A phenylalanine supplies the one aromatic ring in a site built from helix, loop and strand on the target, an ABM domain-containing protein from Actinomycetes. The binder is a nanobody. Nothing here comes from an assay, and every structure and effect on binding is a model's prediction.

Target sequence: MSEVIVVATISPKPGEEQAVRDAVLAAIPEVHGEPGCGKYALHEATGDSTDLVMIERWESFEALATHGGAPALTELGKKIRPLLAGPLDVKTFSPVPAGDANKGAI

Starting nanobody: EVQLQASGGGLVQPGGSLRLSCAASGITLSGATISWYRQAPGKQREVVATIVAAFFIWYQDSVEGRFTISRDMAKNTVYLQMNSLKPEDTAVYFCNAKDWRSTSPNYWGQGTQVTVSS

Computed backbone of the complex, before any changes:
Amino acid sequence: MSEVIVVATISPKPGEEQAVRDAVLAAIPEVHGEPGCGKYALHEATGDSTDLVMIERWESFEALATHGGAPALTELGKKIRPLLAGPLDVKTFSPVPAGDANKGAI
Amino acid sequence: EVQLQASGGGLVQPGGSLRLSCAASGITLSGATISWYRQAPGKQREVVATIVAAFFIWYQDSVEGRFTISRDMAKNTVYLQMNSLKPEDTAVYFCNAKDWRSTSPNYWGQGTQVTVSS
């Protein structure tokens, strides 16, 4: 089993920041019920950026791929499509655990 | 191995329509980001439309309302329906895939020429 860490960046159009944030927040409870979801946590950029970042842990790449086609993400995509300044940026990472089990892993 | 085959280009008059196809193998569309790019003569390659996973869709402002990206999961194919074409849409169109499992950044298909001319 190889867990996958995801950093997904969501870039709202100017003036659409709250609408995008609210839509993403509304989708979170359903995503937390998806198979293999270990973490799905929304973050706001600090400073001048209005980007939102979802930091995720999935049990496997297959779980992540299933999430990519799941109803929560489908419905979220419909709501926010016209509100984004650019495409969703998805980066994936393999964990490299080190040190304290809690502090050295997400 | 990931392979992408783009097709469907051609010569069309202003106001016309074309449908581009990008057939993918070696990736699952729900685990990838697929984009259509275009490159006009003397210009930098630019992203036109993106579908992330199965349903996160984004369009460049200049094509929104005229172009539609869609997919057929059974054929593992992504489409770009281009309506109300304008001369400024003339370009070579490329499909690009980012497979989330791969450490390689991106896979590119061969381009297909779209020419909008009276």
């Amino acid at each position: 089993m190889s867990e996958v860490i995801v950093v997904a960046t969501i870039s709202p159009k100017p003036g659409e920041e709250q609408a995008v944030r609210d839509a993403v927040l509304a989708a979170i409870p359903e995503v937390h019920g998806e198979p293999g979801c270990g973490k799905y946590a929304l973050h706001e950029a600090t400073g001048d950026s209005t980007d939102l970042v979802m930091i995720e842990r999935w049990e496997s790449f297959e779980a992540l791929a299933t999430h990519g086609g799941a109803p929560a993400l489908t419905e979220l995509g419909k709501k926010i499509r016209p509100l984004l300044a650019g495409p969703l940026d998805v980066k994936t990472f393999s964990p490299v655990p080190a040190g304290d089990a809690n502090k050295g892993a997400i | 191995e990931v392979q992408l085959q783009a097709s469907g280009g051609g010569l069309v008059q202003p106001g016309g329509s074309l449908r581009l196809s990008c057939a993918a193998s070696g990736i699952t569309l729900s685990g990838a980001t697929i984009s259509w790019y275009r490159q006009a003569p003397g210009k930098q390659r630019e992203v036109v439309a993106t579908i992330v996973a199965a349903f996160f869709i984004w369009y460049q402002d200049s094509v929104e309302g005229r172009f539609t990206i869609s997919r057929d999961m059974a054929k593992n194919t992504v489409y770009l329906q281009m309506n109300s074409l304008k001369p400024e849409d003339t370009a070579v169109y490329f499909c690009n895939a980012k497979d989330w499992r791969s450490t390689s950044p991106n896979y590119w298909g061969q381009g297909t020429q779209v020419t909008v001319s009276s």

Residues are numbered sequentially along each chain, without an antibody numbering scheme. Mutations are always in the binder, and the starting design serves as the first lead.

At the outset, the binder's CDR2 places F56 among the target's L73, L76, G77, I80 and L88, and W58 along the target loop from L84 to P87. In CDR3, W100 lies against the target's F61, L64, V90 and T92.

If the binder is given A53H, K98E and W100A in the first step, it is predicted to bind the target worse. Beforehand, A53 rests on the target's G68, K98 hydrogen-bonds to the backbone of V90, and W100 covers the patch around F61. Afterward, no reliable pose emerges. Removing the large indole is a plausible cause, but the three mutations cannot be judged separately.

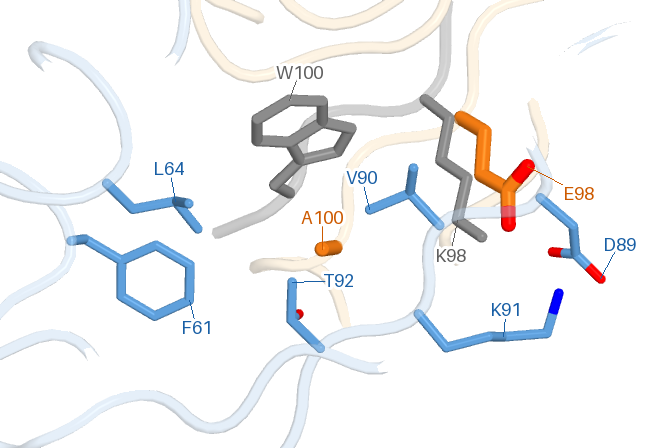
W100A and K98E near the target's F61, L64, D89 and V90, with old side chains gray, new ones orange and target residues blue. In every panel, a dashed line is a polar contact in that particular model; the text counts only contacts that most of the models share.

The predicted binding outcome for V52W, compared with the current lead, is a wash. In CDR2, valine contacts the target's L88, whereas tryptophan reaches G68, L73 and V90. The binder's W100 meanwhile loses V90, so the added bulk may only redistribute the packing. Valine stays.

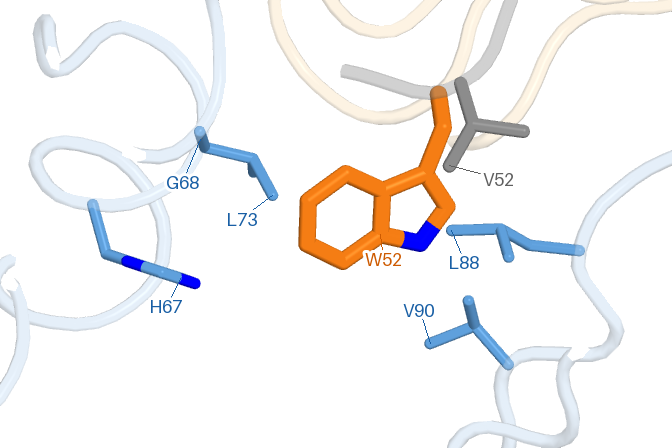
V52W with the target's G68, L73, L88 and V90.

A53G is expected to raise affinity for the target. Alanine sits against the target's G68, which glycine only grazes, and the binder's F56 trades L73 for L84. Deleting the methyl group may let CDR2 settle more comfortably against the helix. The mutation is carried forward.

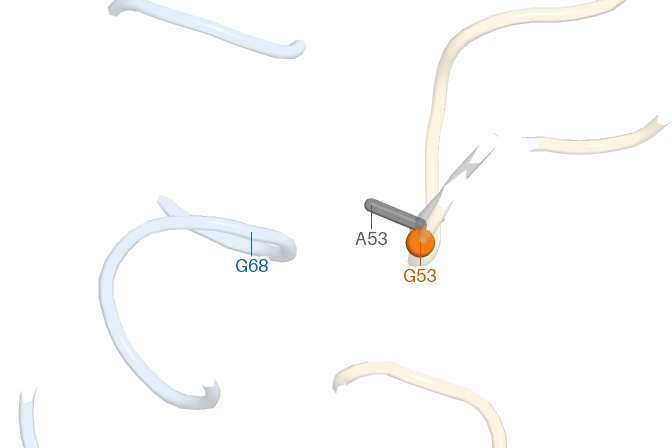
A53G beside the target's G68.

If V52W is made again, now beside G53, binding is predicted to be poorer. The indole again exchanges the target's L88 for G68, L73 and V90. The binder's F56 regains L73, but K98 loses its hydrogen bond to the V90 backbone. In neither background does the wider reach bring a predicted benefit, and valine remains.

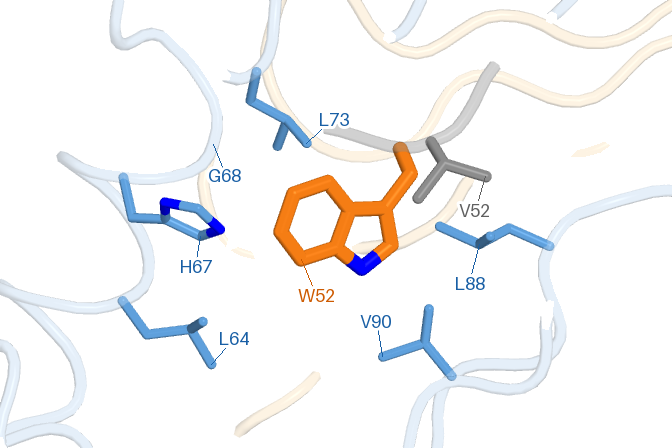
V52W with the target's L64, G68, L73, L88 and V90.

For the binder carrying F56L, the modelled association is favored over the current lead. Leucine keeps the ring's contacts with the target's G77, I80, R81, L84 and L88 but gives up P87, while the binder's K98 nears the like-charged K91 of the target. Leucine suits this largely nonpolar surface, though the contacts do not explain the gain. L56 is adopted.

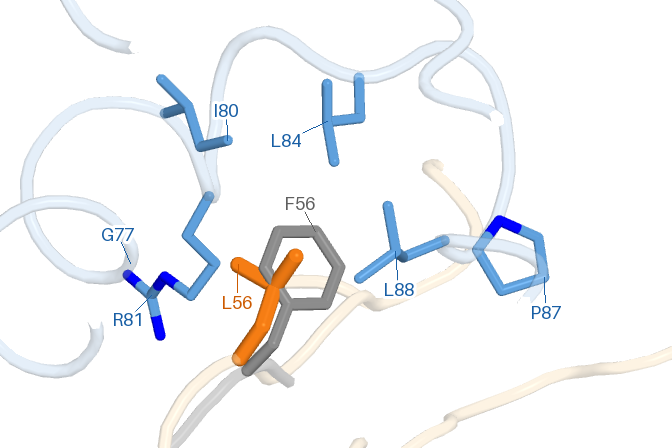
F56L among the target's G77, I80, R81, L84, P87 and L88.

The W100L variant's predicted binding underperforms the current lead. Tryptophan here spans the target's L64, G68 and V90, whereas leucine meets F61, V90 and T92, preserving the backbone hydrogen bond to T92. The binder's R101 gains a salt bridge to the target's E62, but A54 loses a backbone hydrogen bond with G68. The smaller side chain probably fills this broad patch less well, and W100 stays.

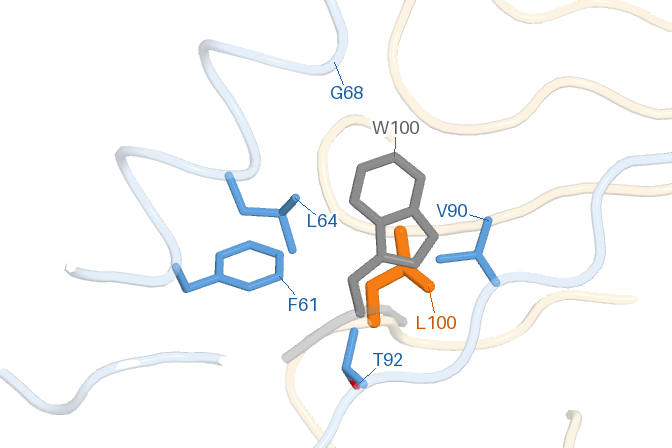
W100L against the target's F61, L64, G68, V90 and T92.

Given S30R, F55N and S104N together, the binder is predicted to bind better. In CDR1, arginine turns a glancing contact with the target's A65 into packing. N55 rests against T74, whereas phenylalanine lay over G68, L73 and L88, and the binder's L56 picks up L73 while losing I80 and R81. In CDR3, N104 brushes the target's K91, where serine had no lasting partner. All three are carried forward, and none can be credited alone.

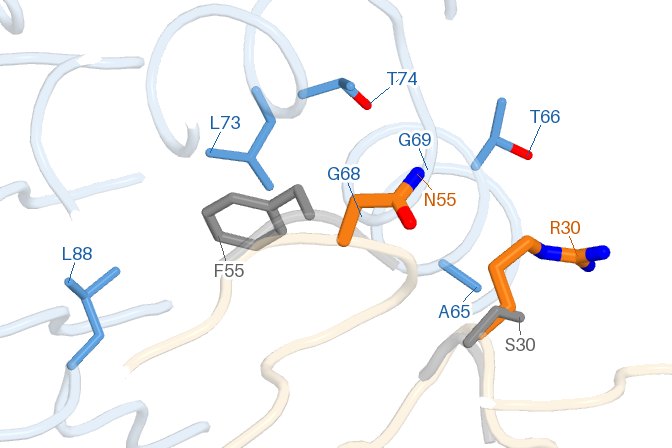
F55N and S30R near the target's A65, G68, L73, T74 and L88.

For G53N, R101S and T103S, the computed outcome against the current lead is a large loss. N53 presses on the target's G68 and hydrogen-bonds to the A65 backbone, but the binder's A54 loses its bond with G68. S101 still meets the target's F61, while S103 gives up a faint contact with T92. Crowding at position 53 would fit the earlier preference for glycine, although the other mutations may contribute.

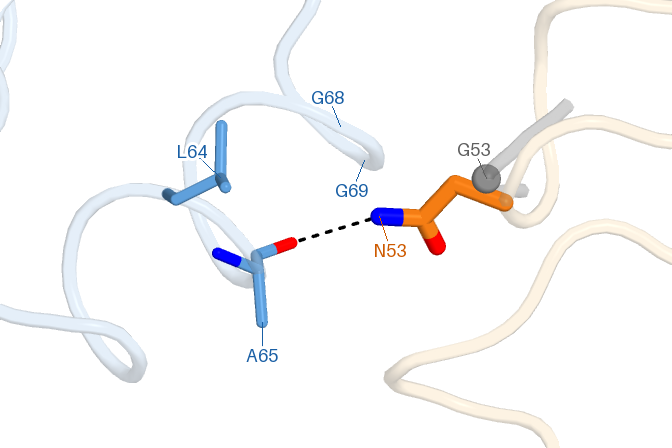
G53N beside the target's L64, A65, G68 and G69.

D99I is expected to leave affinity about where it is. Aspartate in this CDR3 position has no persistent partner, and isoleucine only skims the target's T92, while the binder's W100 adds A65. There seems to be little here for a nonpolar side chain to bury, and D99 is retained.

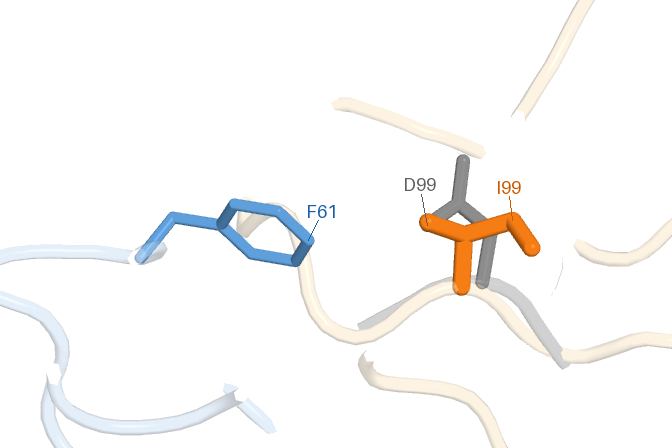
D99I with the target's F61.

If N55F, D99S and R101W are made, binding is expected to be far poorer. F55 adds the target's G68 and L73 to the T74 contact, S99 is as unengaged as aspartate, and W101 meets F61 as arginine did. The binder's L56 loses L73, and W100 loses T92. The new rings may disturb their neighbors, but the cost cannot be assigned to one mutation.

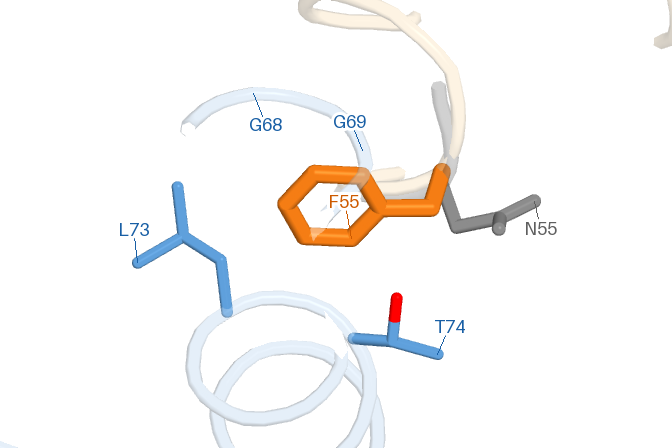
N55F near the target's G68, G69, L73 and T74.

With G31R, the predicted association is disfavored relative to the current lead. Glycine lies lightly against the target's F61 and A65. Arginine packs against A65 and forms a salt bridge with E62, as does the neighboring R30. However, the binder's A54 and W100 lose their hold on the target's G68, and L56 loses L73. The charge pairs seem to come at the expense of the central fit, so glycine stays.

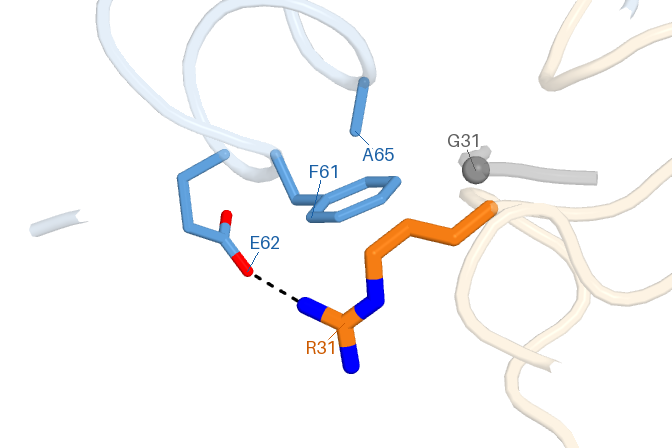
G31R near the target's F61, E62 and A65.

The N55S variant's modelled binding parallels the current lead. Serine keeps asparagine's contact with the target's T74 and adds hydrogen bonds to T74 and the G68 backbone. The binder's R30 pairs with E62, while W100 loses G68. Hydrogen bonds must repay the cost of displacing water, which may be why these bring no net gain. N55 remains.

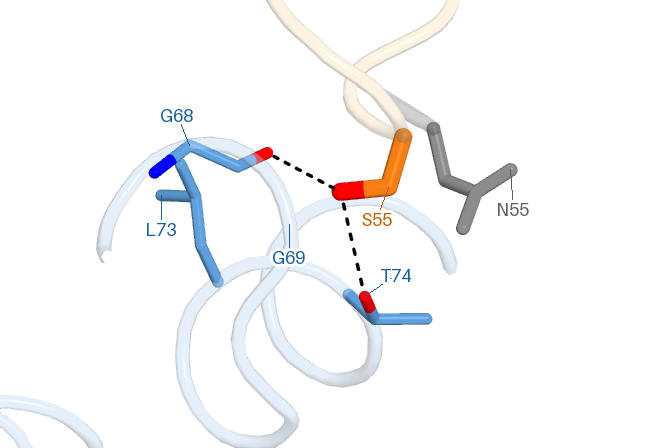
N55S with the target's G68, G69, L73 and T74.

If the binder receives D99E, it is expected to bind worse. The longer acid just reaches the target's F61, where aspartate had no steady contact, and elsewhere the binder's E64 gains a salt bridge with the target's R81. These contacts do not account for the loss. D99 is kept.

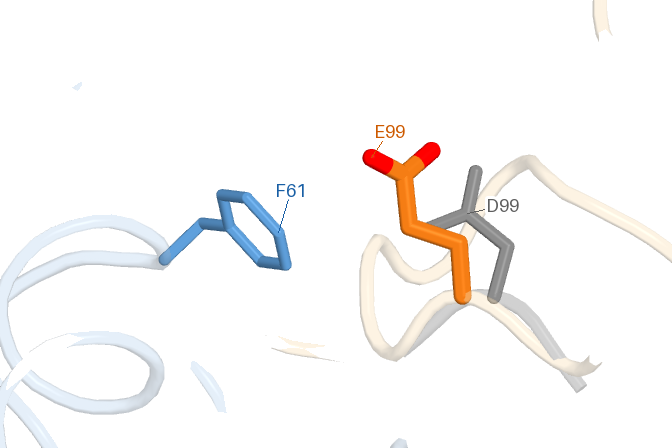
D99E near the target's F61.

The predicted outcome for L56F, relative to the current lead, is a gain. Leucine now meets only the target's L73, G77 and L88, and phenylalanine adds L76, I80 and L84. The binder's V47 gains P87, V52 recovers L88, and R30 pairs with E62. This reverses the earlier F56L, suggesting that the preferred size depends on the surroundings, perhaps including the change from F55 to N55. F56 is carried forward.

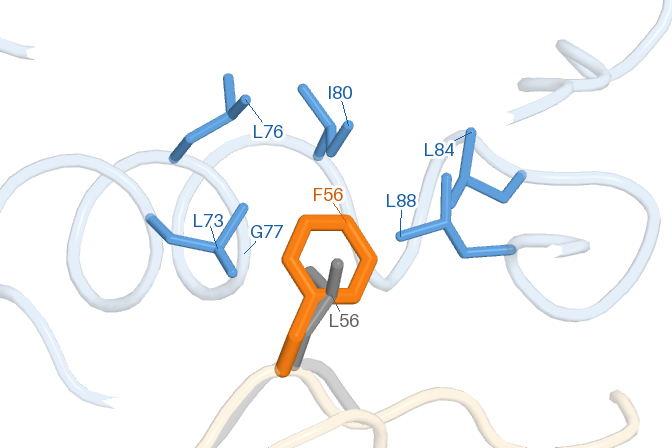
L56F among the target's L73, L76, G77, I80, L84 and L88.

R30P, G31D and R101S together are expected to lower affinity sharply. Proline forfeits the salt bridge to the target's E62 and retains only a trace of the A65 contact. D31 also just grazes A65, S101 has a looser hold on F61 than arginine, and the binder's W100 loses G68. Removing two positive charges and adding a negative one plausibly suits the region around E62 poorly, though the effects are not separable.

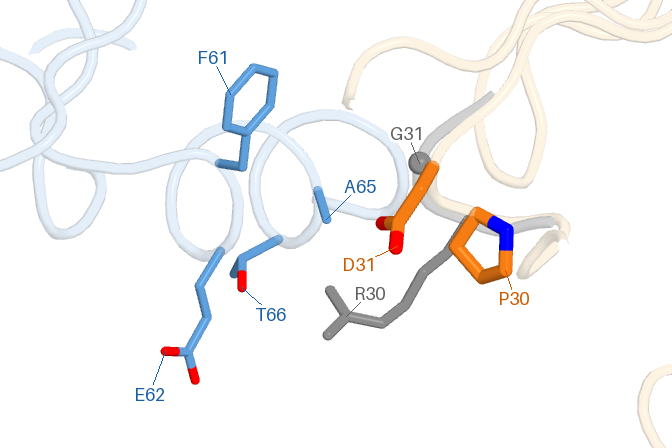
R30P and G31D near the target's F61, E62, A65 and T66.

If I57A is made, binding is predicted to be poorer. Isoleucine in CDR2 lies against the target's R81, which alanine scarcely reaches, and the binder's R30 loses its salt bridge to E62. Arginine's hydrocarbon stem offers a packing surface, and a methyl group is probably too short to use it. I57 stays.

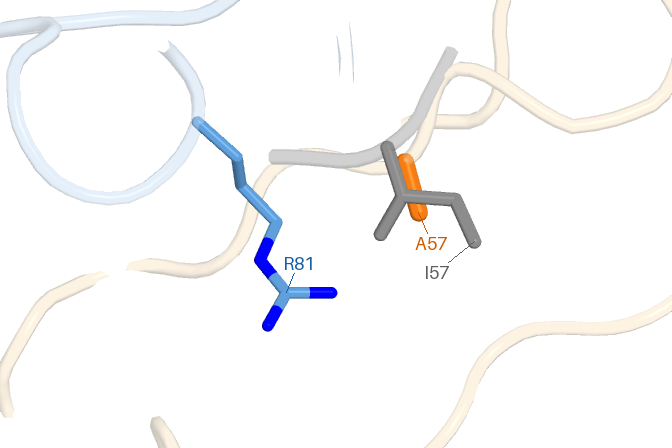
I57A beside the target's R81.

The best design overall is the lead produced by L56F, which differs from the start by S30R, A53G, F55N and S104N. It is predicted to bind far better than the starting nanobody, with a confidently modelled interface.

Final nanobody: EVQLQASGGGLVQPGGSLRLSCAASGITLRGATISWYRQAPGKQREVVATIVGANFIWYQDSVEGRFTISRDMAKNTVYLQMNSLKPEDTAVYFCNAKDWRSTNPNYWGQGTQVTVSS

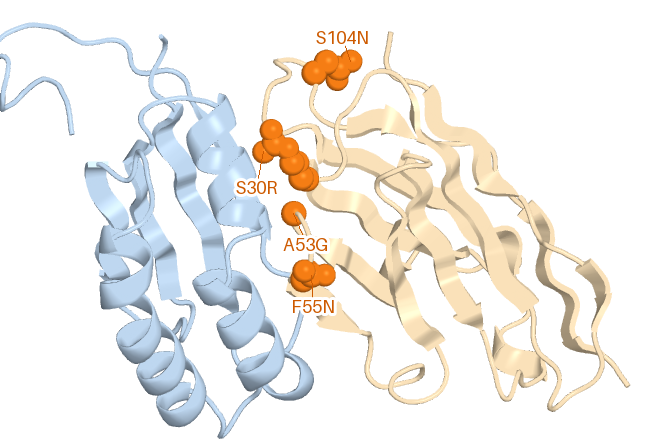
The final complex, with the target pale blue, the binder pale orange and the side chains that differ from the start as orange spheres.

Against this target, the predictions favor large nonpolar side chains on two patches. The binder's W100 covers the target's F61, L64, G68, V90 and T92, and F56 fills the surface formed by L73, L76, G77, I80, L84 and L88, although leucine is preferred there in an earlier background. Binder position 57 wants enough bulk to reach the target's R81. W58, never varied, packs along the target's loop and hydrogen-bonds to the L84 and G86 backbone.

Between the patches, the predictions favor small residues: glycine at binder positions 31 and 53, valine at 52, and a compact polar side chain, asparagine or serine, at 55. This seems to keep the binder's A54 backbone within reach of the target's G68. Around the edge, the binder's R30, D61 and K98 pair with the target's E62, K13 and D89, though their individual worth is untested. The changes to avoid are shrinking W100 or I57, lengthening D99 to glutamate, and adding bulk or salt bridges that unseat the central contacts.